The target is a bacterial DUF192 domain-containing protein.

Target sequence: MRLLYNDKEIVLYECKSFFSRLKGFMFTKNIDKALLFDRCNSIHTFFMKENIDVIMCDKDNNILYYYKDLGKNKVILPKKNVRKVFETPSNYFDIEIGKKMIISEN

Starting binder sequence: DDDDDDDDDNKYLAALISLMIELVEDNLDGKEREDAIKALRKAAKEYPDVFHQMGKQFKKAFKKEGKSGVEAFKKDVRAQ

Every structure and outcome here comes from a computer prediction of the interface, not from an experiment.

## Design 1

We begin with Leu19→Phe/Asn27→Val in the binder's first helix, a pair strongly disfavored by the calculation. The new ring reaches the target's Phe19 and Leu22, and valine keeps asparagine's contact with target Phe27. But binder Phe73 loses Leu22, and binder Glu32 loses its salt bridge to target Lys72. The ring may be displacing a useful neighbor, so we keep the starting design.

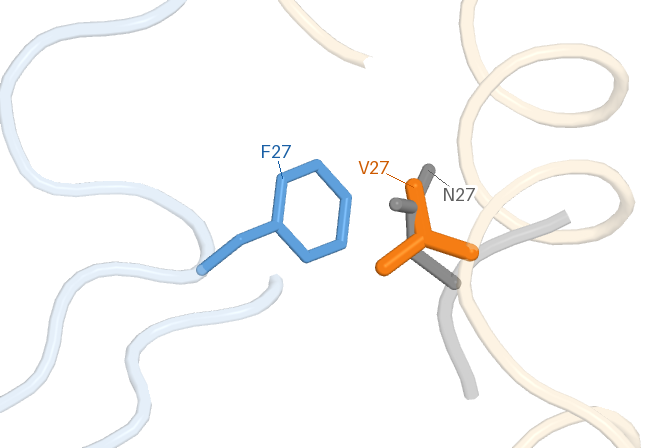
Asn27→Val beside target Phe27, with the old side chain in gray, the new one in orange and the target in blue. In every panel, a dashed line is a polar contact in that particular model; a bond that most other predictions lack is treated as absent in the text.

## Design 2

Leu40→Lys/Phe73→Ala scores far below the start. Binder Phe73 lay against the target's Phe19, Leu22 and Lys23, while Leu40 grazed its Phe46 and Phe47. Now the binder cannot be placed reliably. Removing a large ring and putting a charge beside aromatic residues are both plausible causes.

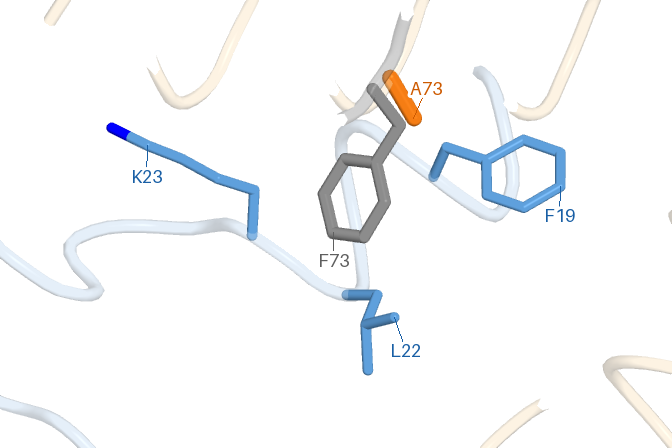
Phe73→Ala with target Phe19, Leu22 and Lys23.

## Design 3

Ala36→Gln/Met54→Leu/Ala61→Pro/Gln80→Phe is computed to be highly unfavorable, again with no dependable placement. The two alanines sat against target Phe47 and Phe18, respectively. Glutamine may be too large for its spot, and proline tends to disrupt a helix, but we cannot separate the four mutations.

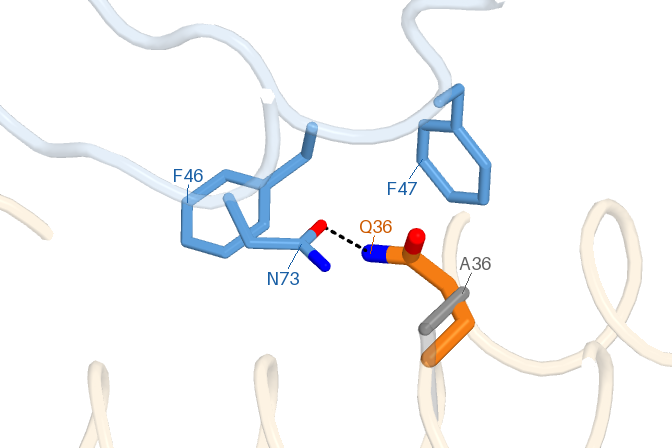
Ala36→Gln near target Phe46, Phe47 and Asn73.

## Design 4

With Val24→Pro/Asp76→Ser, we expect a much weaker binder. Position 24 trades target Phe47 for Phe27, and serine still touches target Lys23 but cannot form aspartate's salt bridge. Other contacts rearrange too, perhaps because proline, lacking a backbone hydrogen-bond donor, distorts the first helix.

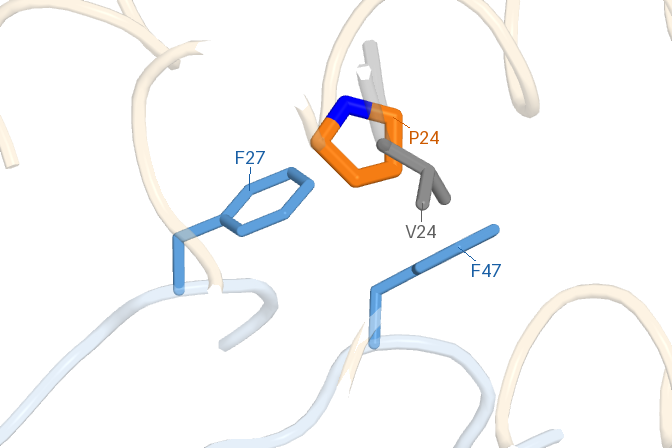
Val24→Pro with target Phe27 and Phe47.

## Design 5

Leu28→Met/Gln57→Asp scores about level with the start, which we retain. In the loop after the first helix, leucine met target Phe27, and the longer, flexible methionine also reaches Phe47 and Lys49. Position 57 stays against target Phe18. Broader contact brings no net gain here, although the aspartate could be masking one.

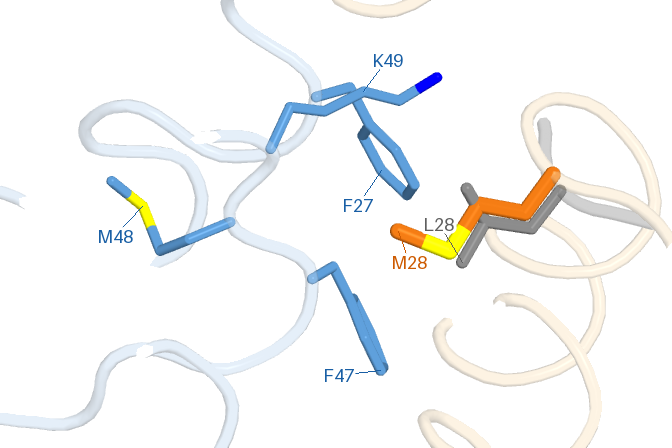
Leu28→Met among target Phe27, Phe47, Met48 and Lys49.

## Design 6

Asn10→Arg/Val24→Ala/Leu28→Met/Glu65→Lys is favored by the calculation and becomes the best design so far. Alanine keeps valine's contact with target Phe47, Met28 spans Phe27 and Phe47, and binder Met20 gains Phe46. Position 65 lets go of target Phe19, and position 10 has no steady contact before or after.

A smaller, helix-friendly alanine next to a flexible methionine may fit these rings better, though no single mutation can take the credit. Notice that binder Asp76 loses its salt bridge to target Lys23, so that bridge appears dispensable.

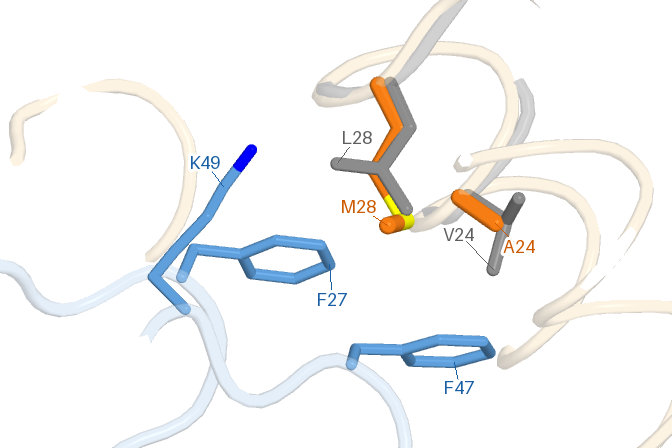
Leu28→Met/Val24→Ala with target Phe27, Phe47 and Lys49.

## Design 7

Asp8→Ala/Ala61→His scores below the best design so far. Position 8 stays off the interface. In the third helix, histidine adds target Phe19 to alanine's contact with Phe18, and some contacts form elsewhere, but binder Met20 loses target Phe46. The contacts give no clear explanation, though a bulkier, more polar residue may sit poorly against these rings.

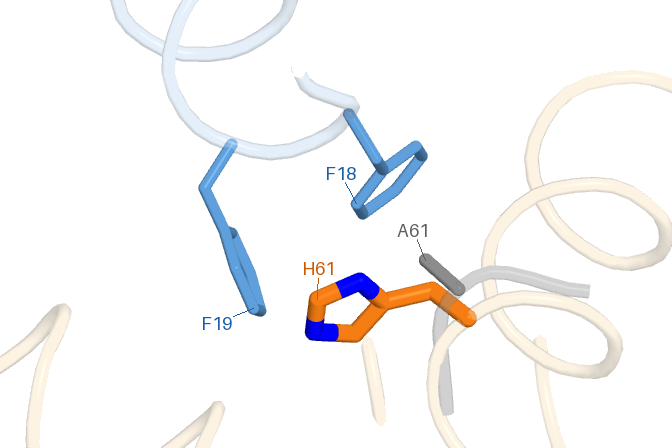
Ala61→His beside target Phe18 and Phe19.

## Design 8

The calculation heavily disfavors Leu16→Thr/Phe73→Arg/Val77→Phe/Gln80→Lys. The binder shifts on the target. Position 16 gives up target Phe18, position 77 gives up Lys23 and Phe27, and position 80 loses a hydrogen bond to Lys23. Arg73 only brushes Phe18, abandoning the patch that phenylalanine covered. Stripping this much nonpolar contact probably unseats the binder.

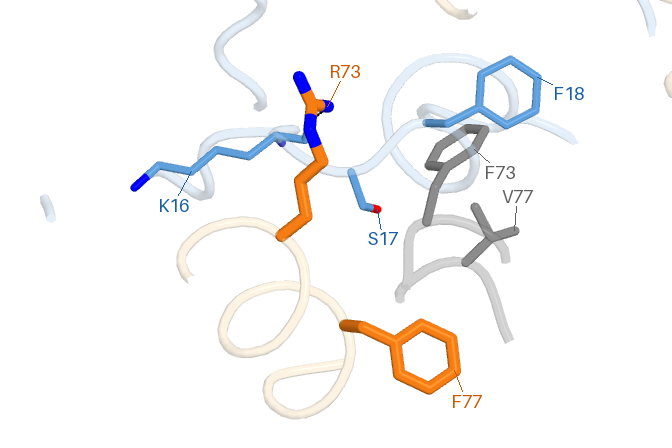
Phe73→Arg/Val77→Phe near target Lys16, Ser17 and Phe18, with the old binder overlaid on the new placement.

## Design 9

Ala36→Gly/Lys60→Arg is computed to be favorable, and we carry both mutations forward in the new best design so far. Alanine rested on target Phe47, whereas glycine only skims it. Binder Ile37 now meets that ring, Met28 reaches target Lys49 and Leu16 gains Leu22, although Met20 leaves Phe47 and Glu32 loses a salt bridge to Lys49.

Position 60 makes no steady contact either way. That suggests, without proving it, that removing a methyl group lets the second helix settle better around Phe47.

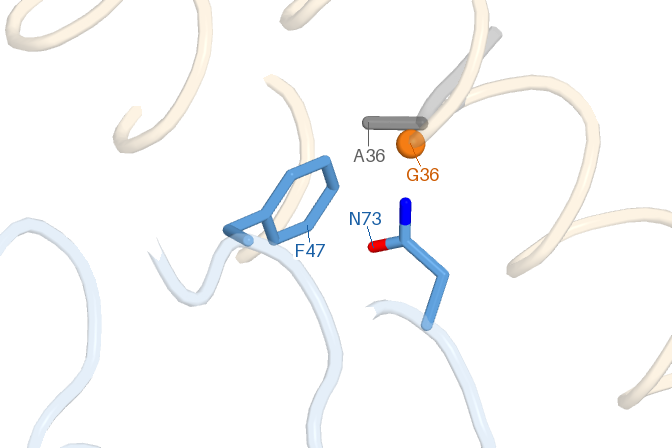
Ala36→Gly with target Phe47 and Asn73.

## Design 10

Leu16→Val/Gln57→Arg/Ala61→Tyr/Gly69→Lys is expected to be a far weaker binder than the best design so far. The shorter valine hardly reaches target Phe18 and Leu22, both of which leucine covered. The other mutated positions keep their partners around Phe18 and Phe19, but binder Phe73 loses Leu22 and Tyr47 loses Val75. Too little bulk at 16 and too much at 61 could both contribute.

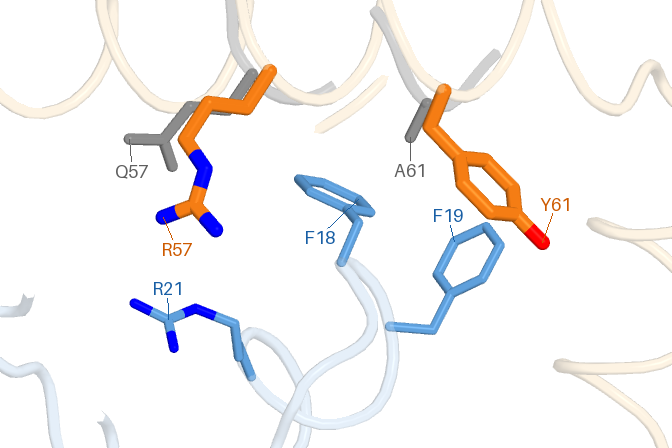
Ala61→Tyr/Gln57→Arg near target Phe18, Phe19 and Arg21.

## Design 11

Lys56→Arg/Phe62→Val is disfavored by the calculation. Neither third-helix position steadily touches the target, before or after, so the contacts do not explain this result. One possibility is that Phe62 supports the binder's own fold.

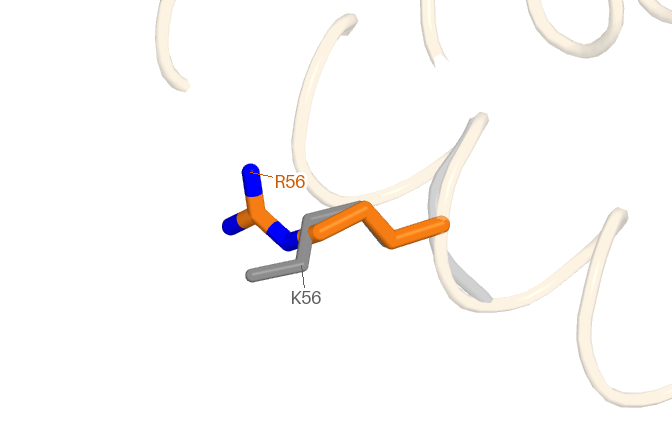
Lys56→Arg, with no target residue near enough to be drawn.

## Design 12

Met20→Phe/Ala39→Leu/Ala61→Ile/Phe73→Ile scores far below the best design so far. On the target, the new ring at 20 keeps Leu22 and gains Met26, His44 and Phe47, but loses Phe46. So do the binder's Leu39 and Phe51. Ile61 retains only target Phe18, and Ile73 only Phe19. Better reach at one position seems unable to repay losses across both aromatic patches.

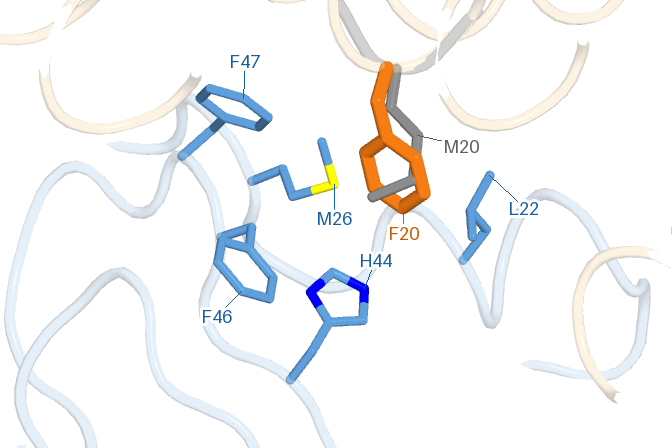
Met20→Phe among target Leu22, Met26, His44, Phe46 and Phe47.

## Design 13

Arg33→Thr/Leu40→Arg is computed to be very unfavorable, and no reliable complex emerges. Binder Arg33 only grazed target Phe47, but Leu40 lay against both Phe46 and Phe47. As with lysine earlier, a positive charge at 40 accompanies the loss of a clear placement. That points to a need for a nonpolar residue, though neither substitution is tested alone.

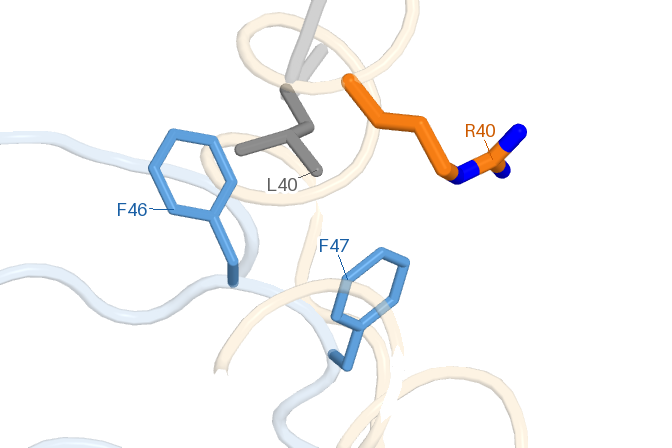
Leu40→Arg with target Phe46 and Phe47, the variant overlaid on the earlier design's placement.

## Design 14

For Leu19→Phe/Ala61→His, the prediction is a much weaker binder. Histidine keeps alanine's partners, target Phe18 and Phe19. The new phenylalanine meets target Phe19 and Leu22, where leucine made only a glancing contact with Phe19. As in the first design, binder Phe73 loses Leu22, which strengthens the case for crowding. The binder's Leu16 and Val70 also lose target Phe18 and Phe19, respectively.

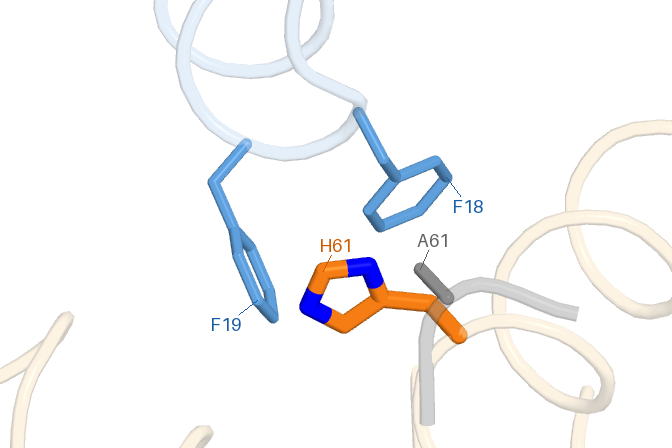
Ala61→His against target Phe18 and Phe19.

## Design 15

The calculation strongly disfavors Met20→Leu/Leu23→Phe/Phe58→Ala/Phe73→Leu. Position 23 keeps target Phe27, but Leu20 loses methionine's close fit to Leu22 and Phe46. Ala58 no longer reaches target Phe19, and Leu73 touches Phe19 without Leu22 or Lys23. All these side chains are nonpolar, so size and shape appear to matter as well as hydrophobicity.

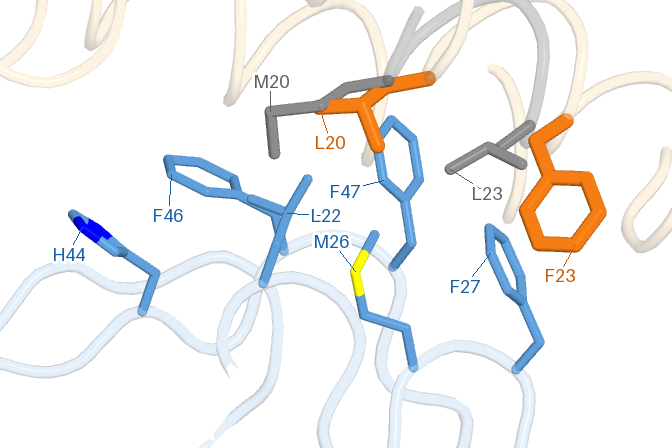
Met20→Leu/Leu23→Phe with target Leu22, Met26, Phe27, His44, Phe46 and Phe47.

## Design 16

Phe51→Ser/Val77→Gly also scores far below the best design so far. Serine loses the ring's contact with target Phe46, and glycine scarcely meets Lys23 and Phe27, where valine fitted. Binder Met20 moves from Phe46 to Met26 and Phe47. Trimming these side chains probably leaves gaps, and glycine may also loosen the fourth helix.

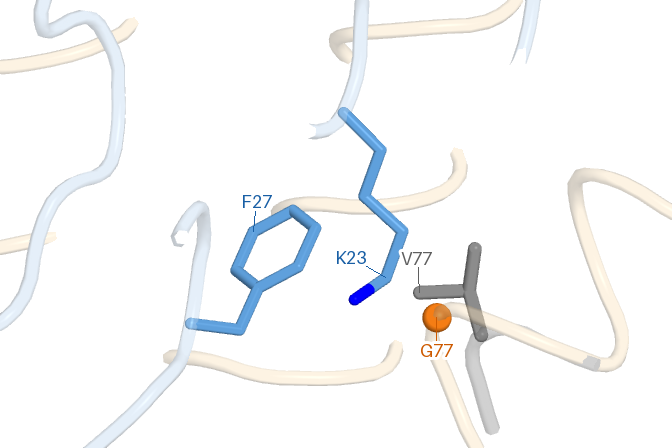
Val77→Gly beside target Lys23 and Phe27.

## Design 17

Glu32→Asp/Asp35→Glu leaves the computed outcome essentially unchanged, and we do not adopt it. The shorter Asp32 keeps the salt bridge to target Lys72, and the longer Glu35 adds one to the same lysine. Meanwhile, binder positions 28 and 32 both lose target Lys49. Either acid seems to serve at 32, and the added bridge brings no net benefit.

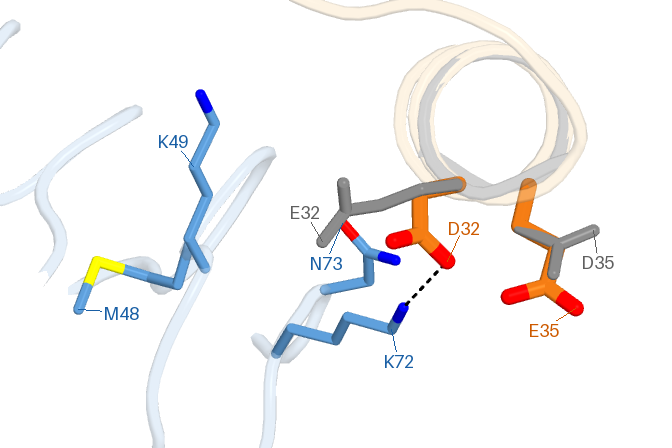
Glu32→Asp/Asp35→Glu near target Met48, Lys49, Lys72 and Asn73.

## Design 18

Phe58→Ile/Val77→Ile is expected to bind much more weakly than the best design so far. Ile58 keeps target Phe18 but loses Phe19, as alanine did there. Ile77 keeps Lys23 but loses Phe27, and the binder's Leu16, Tyr47 and Val70 also shed contacts. A broad ring at 58 may be what spans the two target phenylalanines.

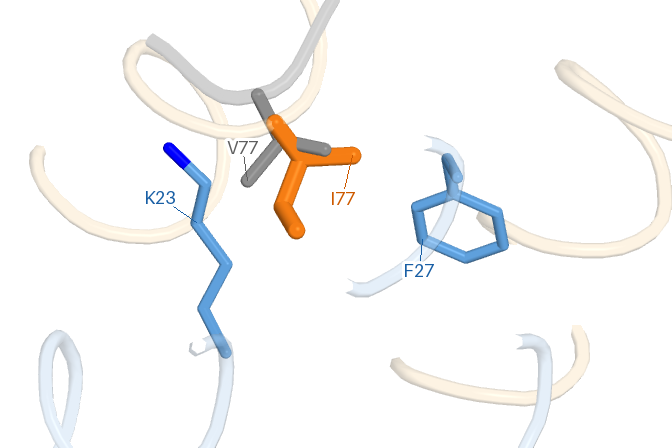
Val77→Ile with target Lys23 and Phe27.

## Design 19

Glu32→Leu/Val70→Pro is computed to be markedly unfavorable. Leucine lies against target Lys49 and Lys72 but cannot form glutamate's salt bridge. Proline keeps valine's contact with target Phe19, while binder Leu16 loses Leu22 and Met20 swaps Phe46 for Phe47. The missing charge, a disturbed fourth helix, or both could be responsible.

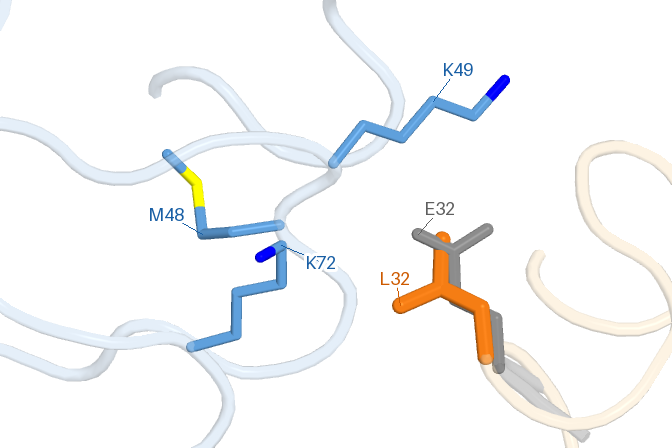
Glu32→Leu near target Met48, Lys49 and Lys72.

## What the predictions favor

The best design overall is Design 9, carrying Asn10→Arg/Val24→Ala/Leu28→Met/Ala36→Gly/Lys60→Arg/Glu65→Lys. It scores above the start, and its interface is predicted with confidence.

Final binder sequence: DDDDDDDDDRKYLAALISLMIELAEDNMDGKEREDGIKALRKAAKEYPDVFHQMGKQFKRAFKKKGKSGVEAFKKDVRAQ

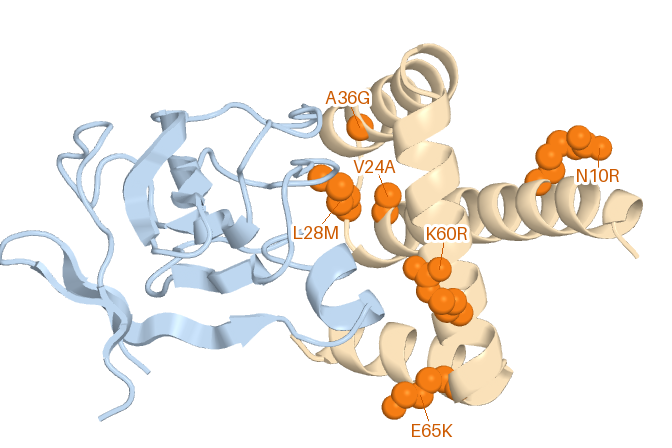
The whole final complex, with the target in pale blue, the binder in pale orange and the side chains that differ from the start as orange spheres.

The predictions favor a closely fitted, nonpolar surface over two target patches. The first is formed by Phe18, Phe19, Leu22 and Lys23. Here the binder does best with aromatic rings at 58 and 73, leucine at 16, valine at 70 and a small alanine at 61.

The second centers on target Phe46 and Phe47, with Phe27 alongside. It suits flexible methionines at binder positions 20 and 28, hydrophobic Leu23, Ile37, Leu40, Phe51 and Val77, and small residues at 24, 36 and 39. At the edges, binder Tyr47 covers target Val75 and Leu77, and an acid at 32 pairs with Lys72.

Since mutations always come in groups, these preferences are inferences. The predictions argue against charges at binder positions 40 and 73, prolines within helices, extra bulk at 19 and 61, and shrinking the rings at 51, 58, 62 and 73. Above all, they favor keeping both patches covered over adding contacts at any one spot.